Substitutions in a minibinder against an exo-alpha-sialidase

The target was an exo-alpha-sialidase from Actinomycetota, or possibly one domain of it: MTRAFVGCDLGTVEIDLDDEEVVAVVDEPLERSPPPTVDLPLVVAADAHGSTVVAVVDRRPPLVVSHDGGATWREAGAGLPRGVDVAISPDHPDLVLFATEERLHLSRDGGRFWHALAVELPGIAAVSFVA

The starting design was a helical minibinder of 81 residues: MEEALERLREKARRIKERYERFVDPGLAVILFLIQSRAALKKAVREMRRGGYDEEAIREIRRRYRELVREYAEELRRARRR

Computed backbone of the complex, before any changes:
Amino acid sequence: MTRAFVGCDLGTVEIDLDDEEVVAVVDEPLERSPPPTVDLPLVVAADAHGSTVVAVVDRRPPLVVSHDGGATWREAGAGLPRGVDVAISPDHPDLVLFATEERLHLSRDGGRFWHALAVELPGIAAVSFVA
Amino acid sequence: MEEALERLREKARRIKERYERFVDPGLAVILFLIQSRAALKKAVREMRRGGYDEEAIREIRRRYRELVREYAEELRRARRR
């Protein structure tokens, strides 16, 4: 059972990623760990786990992924709109969550393929796998 | 077609029951709508995998959305009184 937390207009929303359902809502802002430093233009948000770095860039496609610690990058998320945040699961690093203002997109293969989650939330500002 | 719609109707009823006693009445309606729309999206994915044609899916979506609007109004009325 894999859970994620979304900071949005409703507060912090806990989502079950397998069932794609809202589990809980609390009226508290989502706290985020400091992002990694990424040496690329137009970076909006980023996360890292091991040698994998995923960054949201202010353009389309909105994502770039590195598997060599930021030495080389490939575009990801073709067809997705501009985003606001990204997170890598610390327990399952192939599991990556990407957020736009109202939509959530999940990859289970380290950022290669993405699917839109059924839950949509207003004014998304942050995502995390940690409360 | 009727089986898929009936499963969706049952899901909407369960979601409504979950939020009927929610402390914040405005948030209750919002969460009901969010969860009900999510249920429809999941059901549409399953219908497409099961070979339903797009006309059937559009009709199920239409009937489900009418039910959700009715339930949302029931939730609004109940919490005003």

The site on the target included a strand from E20 to V25, whose first two residues formed an acidic patch with D18 and D19. Loops supplied L10 and a mostly nonpolar stretch from A116 to P122, interrupted by E120. The binder faced this surface with its second helix and part of its first. All structures and binding outcomes described here were predicted by computer, and none was measured. Each round altered the working design, meaning the best binder so far.

Round 1 combined K11→L, R18→G, L27→V and I30→T. In the first helix, K11 had formed a salt bridge with target E21, and R18 had hydrogen-bonded to the backbone of target V22 and V23. In the second, I30 had rested on target L10, which L27 grazed. The variant showed far poorer predicted binding and could not be placed reliably. Lost polar contacts and a helix-loosening glycine may both have contributed.

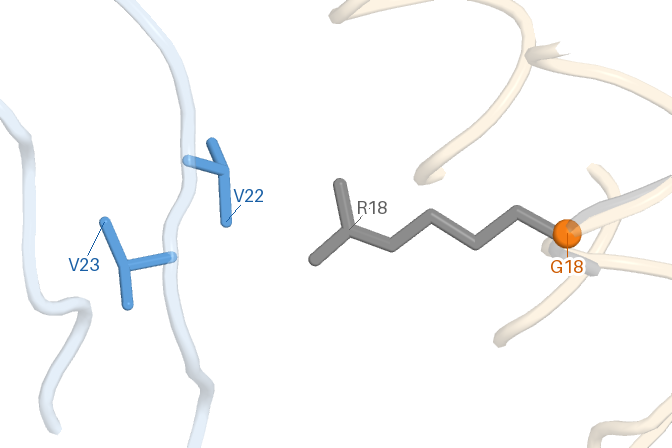
R18→G laid onto the earlier pose, with the old side chain gray, the new residue orange, and target V22 and V23 blue. Here and below, any dashes link polar atoms that lie close in one sampled model; the text follows the consensus of the predictions, so the two can differ.

Round 2 introduced Q35→N, K41→R, K42→R and R61→E. In the second helix, Q35 had bonded to the backbone of target V22, K41 had paired with target E120, and K42 had engaged target E21 and the backbone of D19 and E20. R61, in the third helix, had no lasting contact. In this variant, the modelled bond with the target was stronger than in the starting design, and all four substitutions were carried forward. N35 kept the V22 bond. R41 added a hydrogen bond to the backbone of target A118 and packing against E120, while R42 traded the E20 bond for packing against D19 and E20. Binder R18 also exchanged its V23 bond for a salt bridge with target E21. Arginine's broad, charged tip plausibly suited this acidic surface, although no substitution was tested alone.

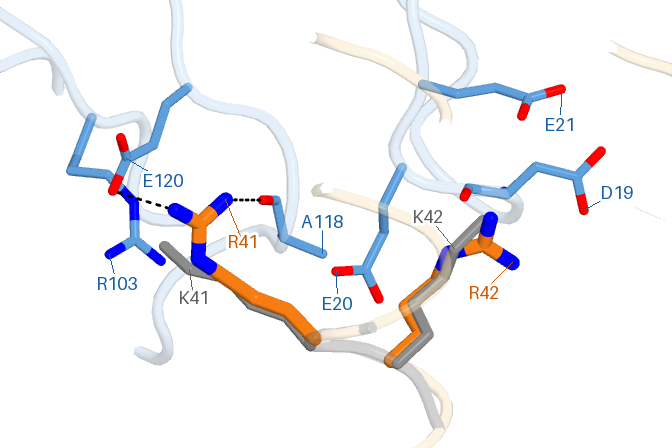
K42→R and K41→R beside target D19, E20, E21, A118 and E120.

Round 3 made L31→T and A38→N in the second helix, where L31 had lain against target V25, and A38 against target A118 and V119. The complex was predicted to bind far less tightly than that of the working design, and no dependable arrangement emerged. Polar groups probably fitted these nonpolar contacts poorly.

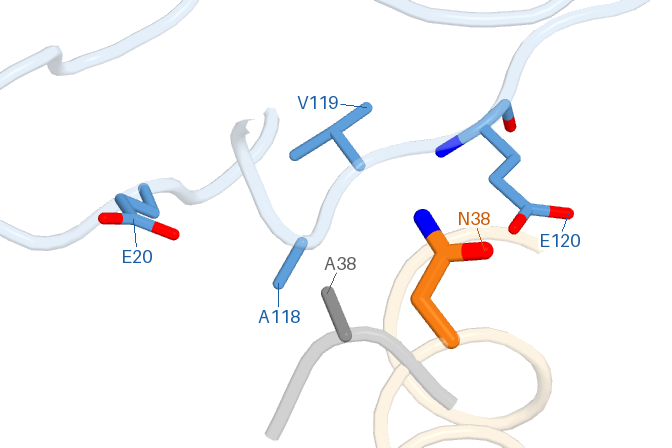
A38→N near target A118, V119 and E120.

Round 4 paired R18→N with I34→F. R18 had held target E21 and V22, and I34 had leaned on target L121. The variant showed much poorer computed binding, with no clear placement. Asparagine may have been too short to replace arginine, or phenylalanine too bulky to replace isoleucine.

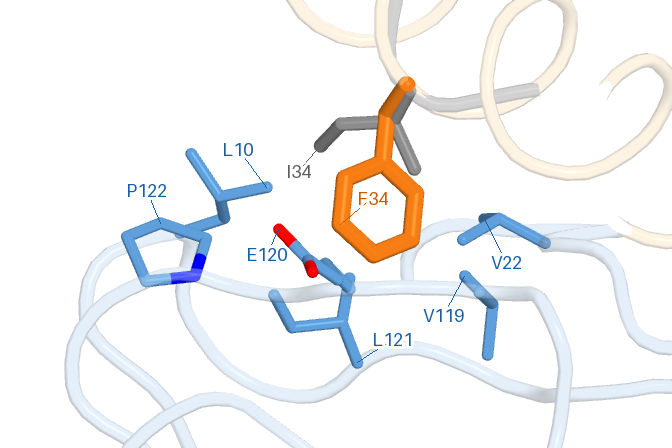
I34→F laid onto the earlier pose, near target V119, L121 and P122.

Round 5 tested R41→F and R42→N. R41 had engaged target A118 and E120, and R42 the acidic patch. In this variant, the predicted bond with the target was weaker than in the working design. F41 lay against target R103 and A118, while N42 only brushed the surface. Losing the salt bridges at both positions was the likely cost.

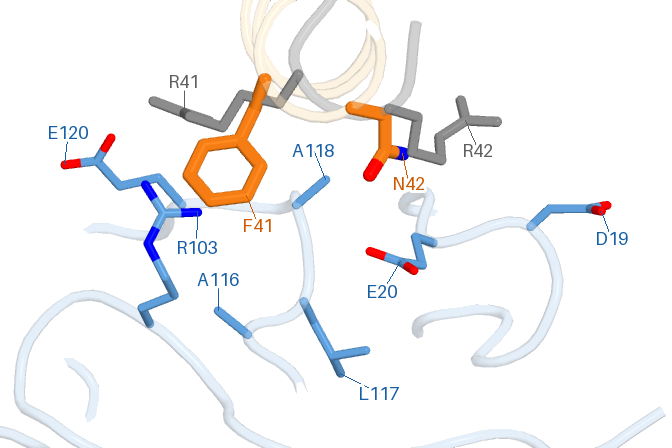
R41→F and R42→N near target D19, E20, R103, A118 and E120.

Round 6 made L27→F and A38→L. L27 had skimmed target L10 and V25, and A38 had sat against target A118 and V119. The modelled complex bound far less tightly than that of the working design, and its geometry was uncertain. Alanine's methyl group may have allowed a close approach that leucine blocked, although F27 could also have interfered.

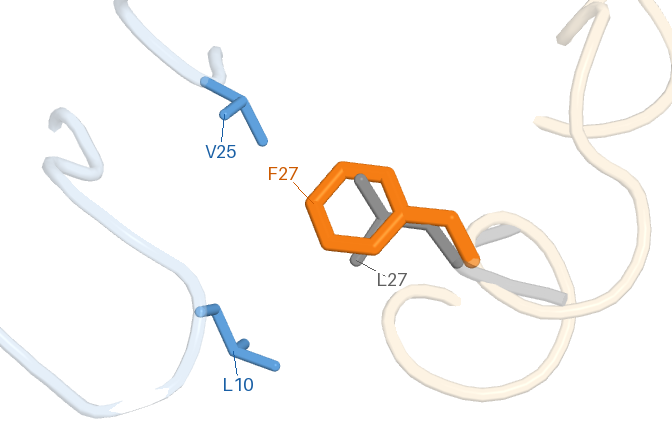
L27→F laid onto the earlier pose, beside target L10 and V25.

Round 7 combined R18→M and N35→Q, replacing two residues that had bonded to the backbone of target V22. The variant showed far poorer predicted binding and no reliable placement. Methionine could not supply arginine's polar contacts, but glutamine had served in the starting design, so the contacts did not fully explain so large a loss.

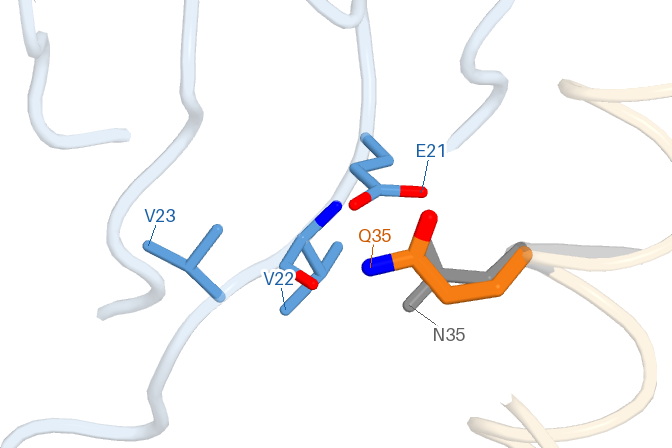
N35→Q laid onto the earlier pose, beside target E21, V22 and V23.

Round 8 introduced R18→L and R41→H, where the arginines had formed salt bridges with target E21 and E120, respectively. The computed bond with the target was weaker than in the working design. L18 made no lasting contact, while H41 kept the A118 backbone bond and nearby packing. The two missing salt bridges probably mattered.

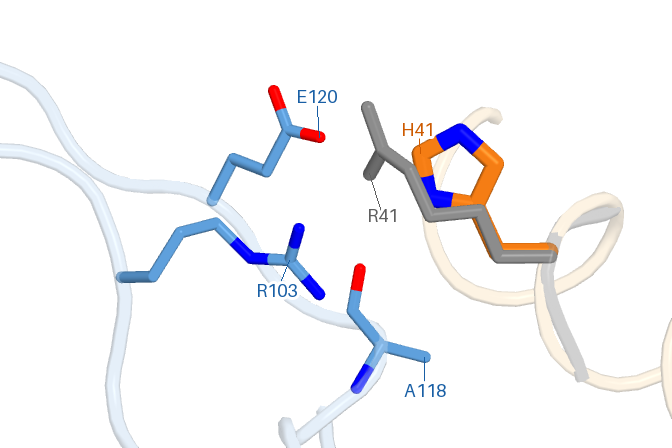
R41→H beside target R103, A118 and E120.

Round 9 tested L27→Y and L31→F. L27 had lightly touched target L10 and V25, and L31 had rested on V25. The complex was predicted to bind much less tightly than that of the working design. Yet Y27 bonded to the backbone of target L10, and F31 met target V13, V22 and A24. Binder R18 lost its bond to V22, hinting that the rings gained their contacts by disturbing the fit elsewhere.

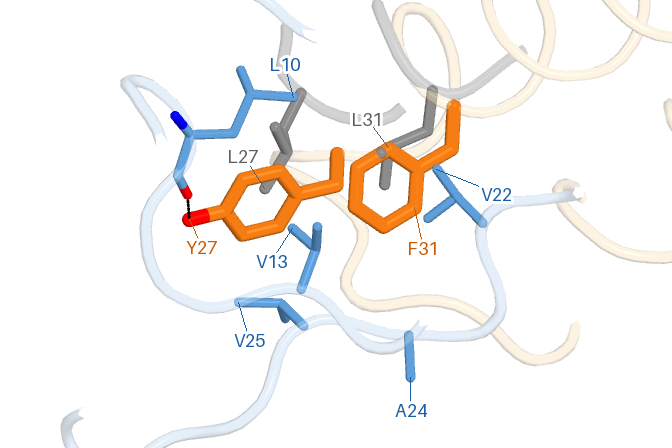
L31→F and L27→Y among target L10, V13, V22, A24 and V25.

Round 10 made I30→E and R42→K. I30 had touched target L10, and R42 had bonded to target D19 and E21. The variant showed essentially unchanged predicted binding and was not adopted. E30 still lay against L10, and K42 kept the packing without those polar bonds. A long, positive side chain at position 42 may therefore have been enough.

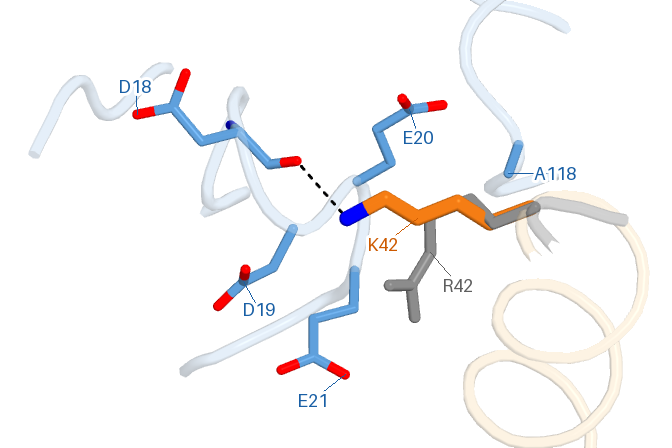
R42→K near target D19, E20, E21 and A118.

Round 11 combined R18→M, Y19→G, N35→H and R42→G. R18 and N35 had bonded to target V22, Y19 had grazed it, and R42 had held the acidic patch. The modelled bond with the target was far weaker than in the working design, with no convincing placement. Several strand contacts were probably lost together, and the glycines may have destabilized their helices.

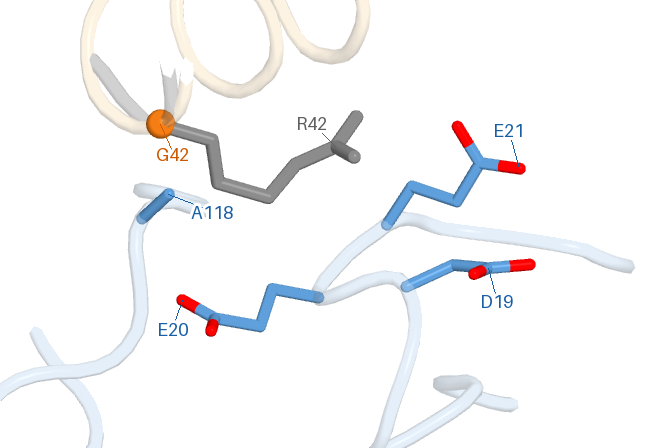
R42→G laid onto the earlier pose, near target D19, E20, E21 and A118.

Round 12 introduced R42→V and R45→Q in the second helix, where the arginines had paired with target E21 and E20, respectively. The computed complex bound far less tightly than that of the working design. V42 only skimmed target E20 and A118, and Q45 target H115. Shorter, neutral side chains apparently left the acidic patch without its main partners.

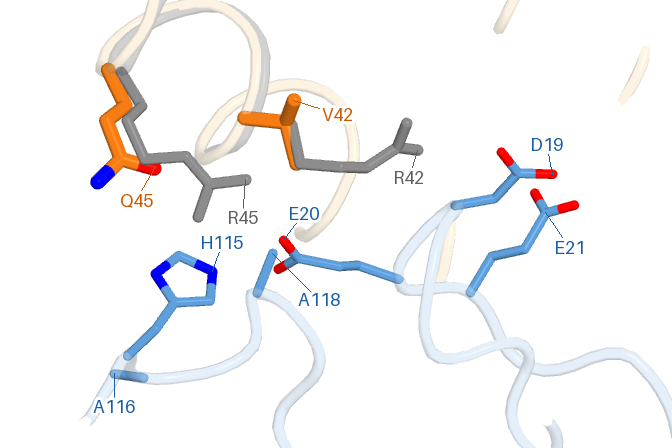
R42→V and R45→Q near target E20, E21, H115 and A118.

Round 13 tested R18→K and G50→A. R18 had engaged target E21 and V22, whereas G50 had no persistent contact. The variant showed about the same predicted binding, and the working design was retained. K18 bonded to the backbone of target V23, suggesting that lysine offered a comparable hold on the strand.

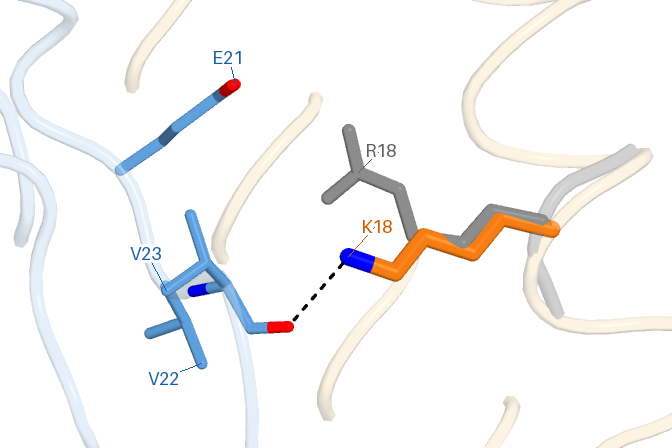
R18→K beside target E21, V22 and V23.

Round 14 made R42→E and R45→E, replacing the partners of target E21 and E20. In this variant, the expected bond with the target was far weaker than in the working design, and the binder found no clear position. Repulsion between the new glutamates and the acidic patch was the likely cause.

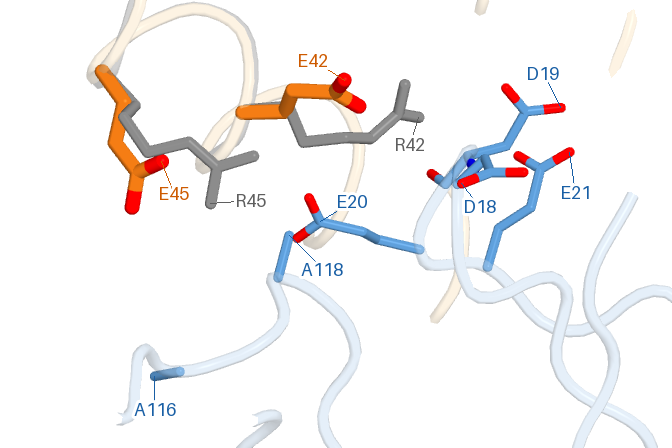
R42→E and R45→E laid onto the earlier pose, near target D18, D19, E20 and E21.

Round 15 paired A38→E with R45→K. A38 had contacted target A118 and V119, and R45 target E20. The complex was predicted to bind much less tightly than that of the working design and had no trustworthy arrangement. Because lysine preserved the charge at position 45, suspicion fell mainly on E38, larger than alanine and negative near the target's acids.

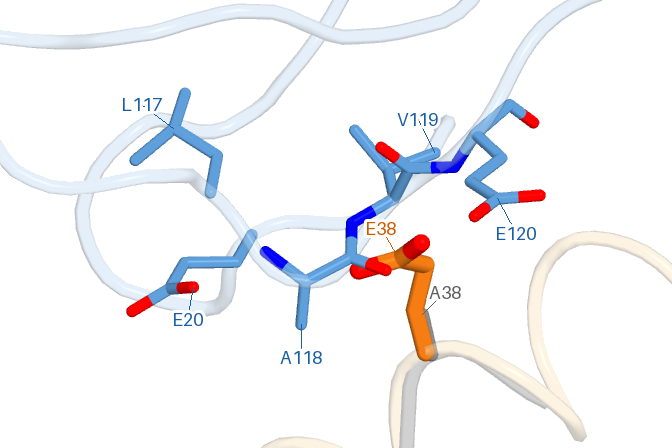
A38→E laid onto the earlier pose, near target E20, A118, V119 and E120.

Round 16 combined R18→K and Y19→W in the first helix. R18 had held target E21 and V22, and Y19 had only brushed V22. The variant showed better predicted binding and became the working design. K18 bonded to the backbone of target V23, and W19 spread across target V22, V23, A24 and V25. Binder F22 now met V25, while L31 shifted from V25 to V22. Since R18→K had made little difference in round 13, tryptophan's broad nonpolar face probably supplied the gain.

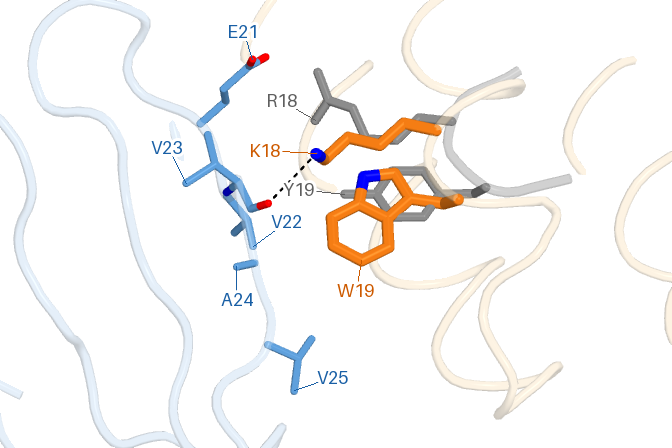
Y19→W and R18→K along target E21 to V25.

Round 17 introduced F22→L, L27→F, N35→V and A38→M. F22, in a loop, had covered target V25, and L27 had rested on target L10. N35 had bonded to target V22, and A38 had met target A118 and V119. The modelled bond with the target was far weaker than in the working design, with no reliable placement. Crowding at position 38 and the loss of asparagine's hydrogen bond were plausible causes, but the four effects could not be separated.

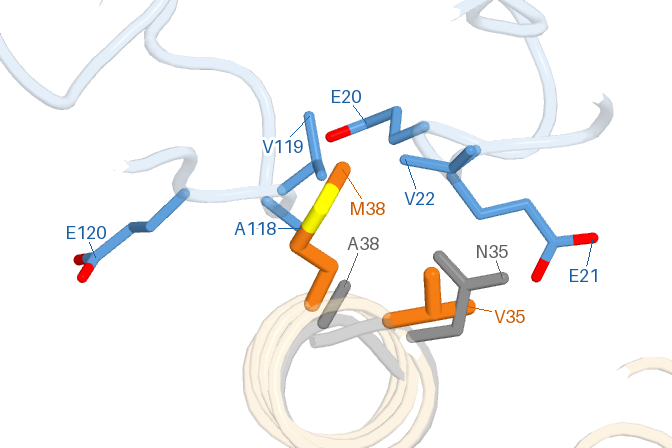
A38→M and N35→V laid onto the earlier pose, near target E21, V22, A118 and V119.

The best design overall came from round 16. It carried R18→K, Y19→W, Q35→N, K41→R, K42→R and R61→E, had a confidently modelled interface, and was predicted to bind better than the starting design. Its sequence was: MEEALERLREKARRIKEKWERFVDPGLAVILFLINSRAALRRAVREMRRGGYDEEAIREIERRYRELVREYAEELRRARRR

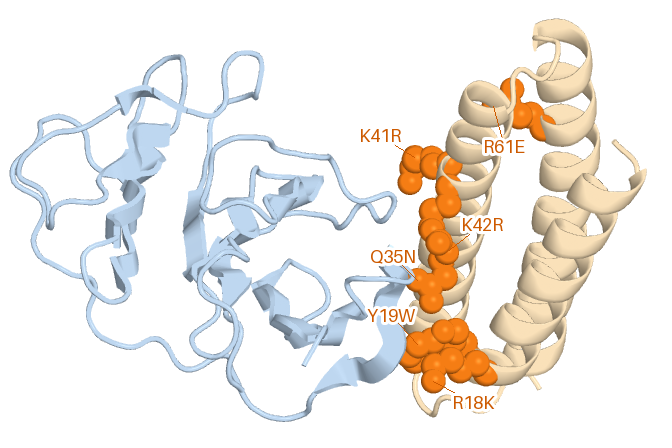
The final complex, with the target pale blue, the binder pale orange, and side chains that differ from the start as orange spheres.

The predictions favored a binder that met the target's acids with long, positive side chains: arginine at 41 for target E120, arginine or lysine at 42 for the acidic patch, and the retained K11 and R45 for target E21 and E20. Along the target strand, they favored backbone hydrogen bonds from lysine or arginine at 18 and from an amide at 35, with tryptophan at 19 covering the nonpolar residues. Binder F22, L27, L31, I34 and the small A38 completed the packing, while position 30 appeared more tolerant. Although the substitutions were always tested in combination, the predictions argued against enlarging A38, placing aromatic rings at 27, 31 or 34, making position 18 neutral, and removing or reversing the positive charge facing the acidic patch.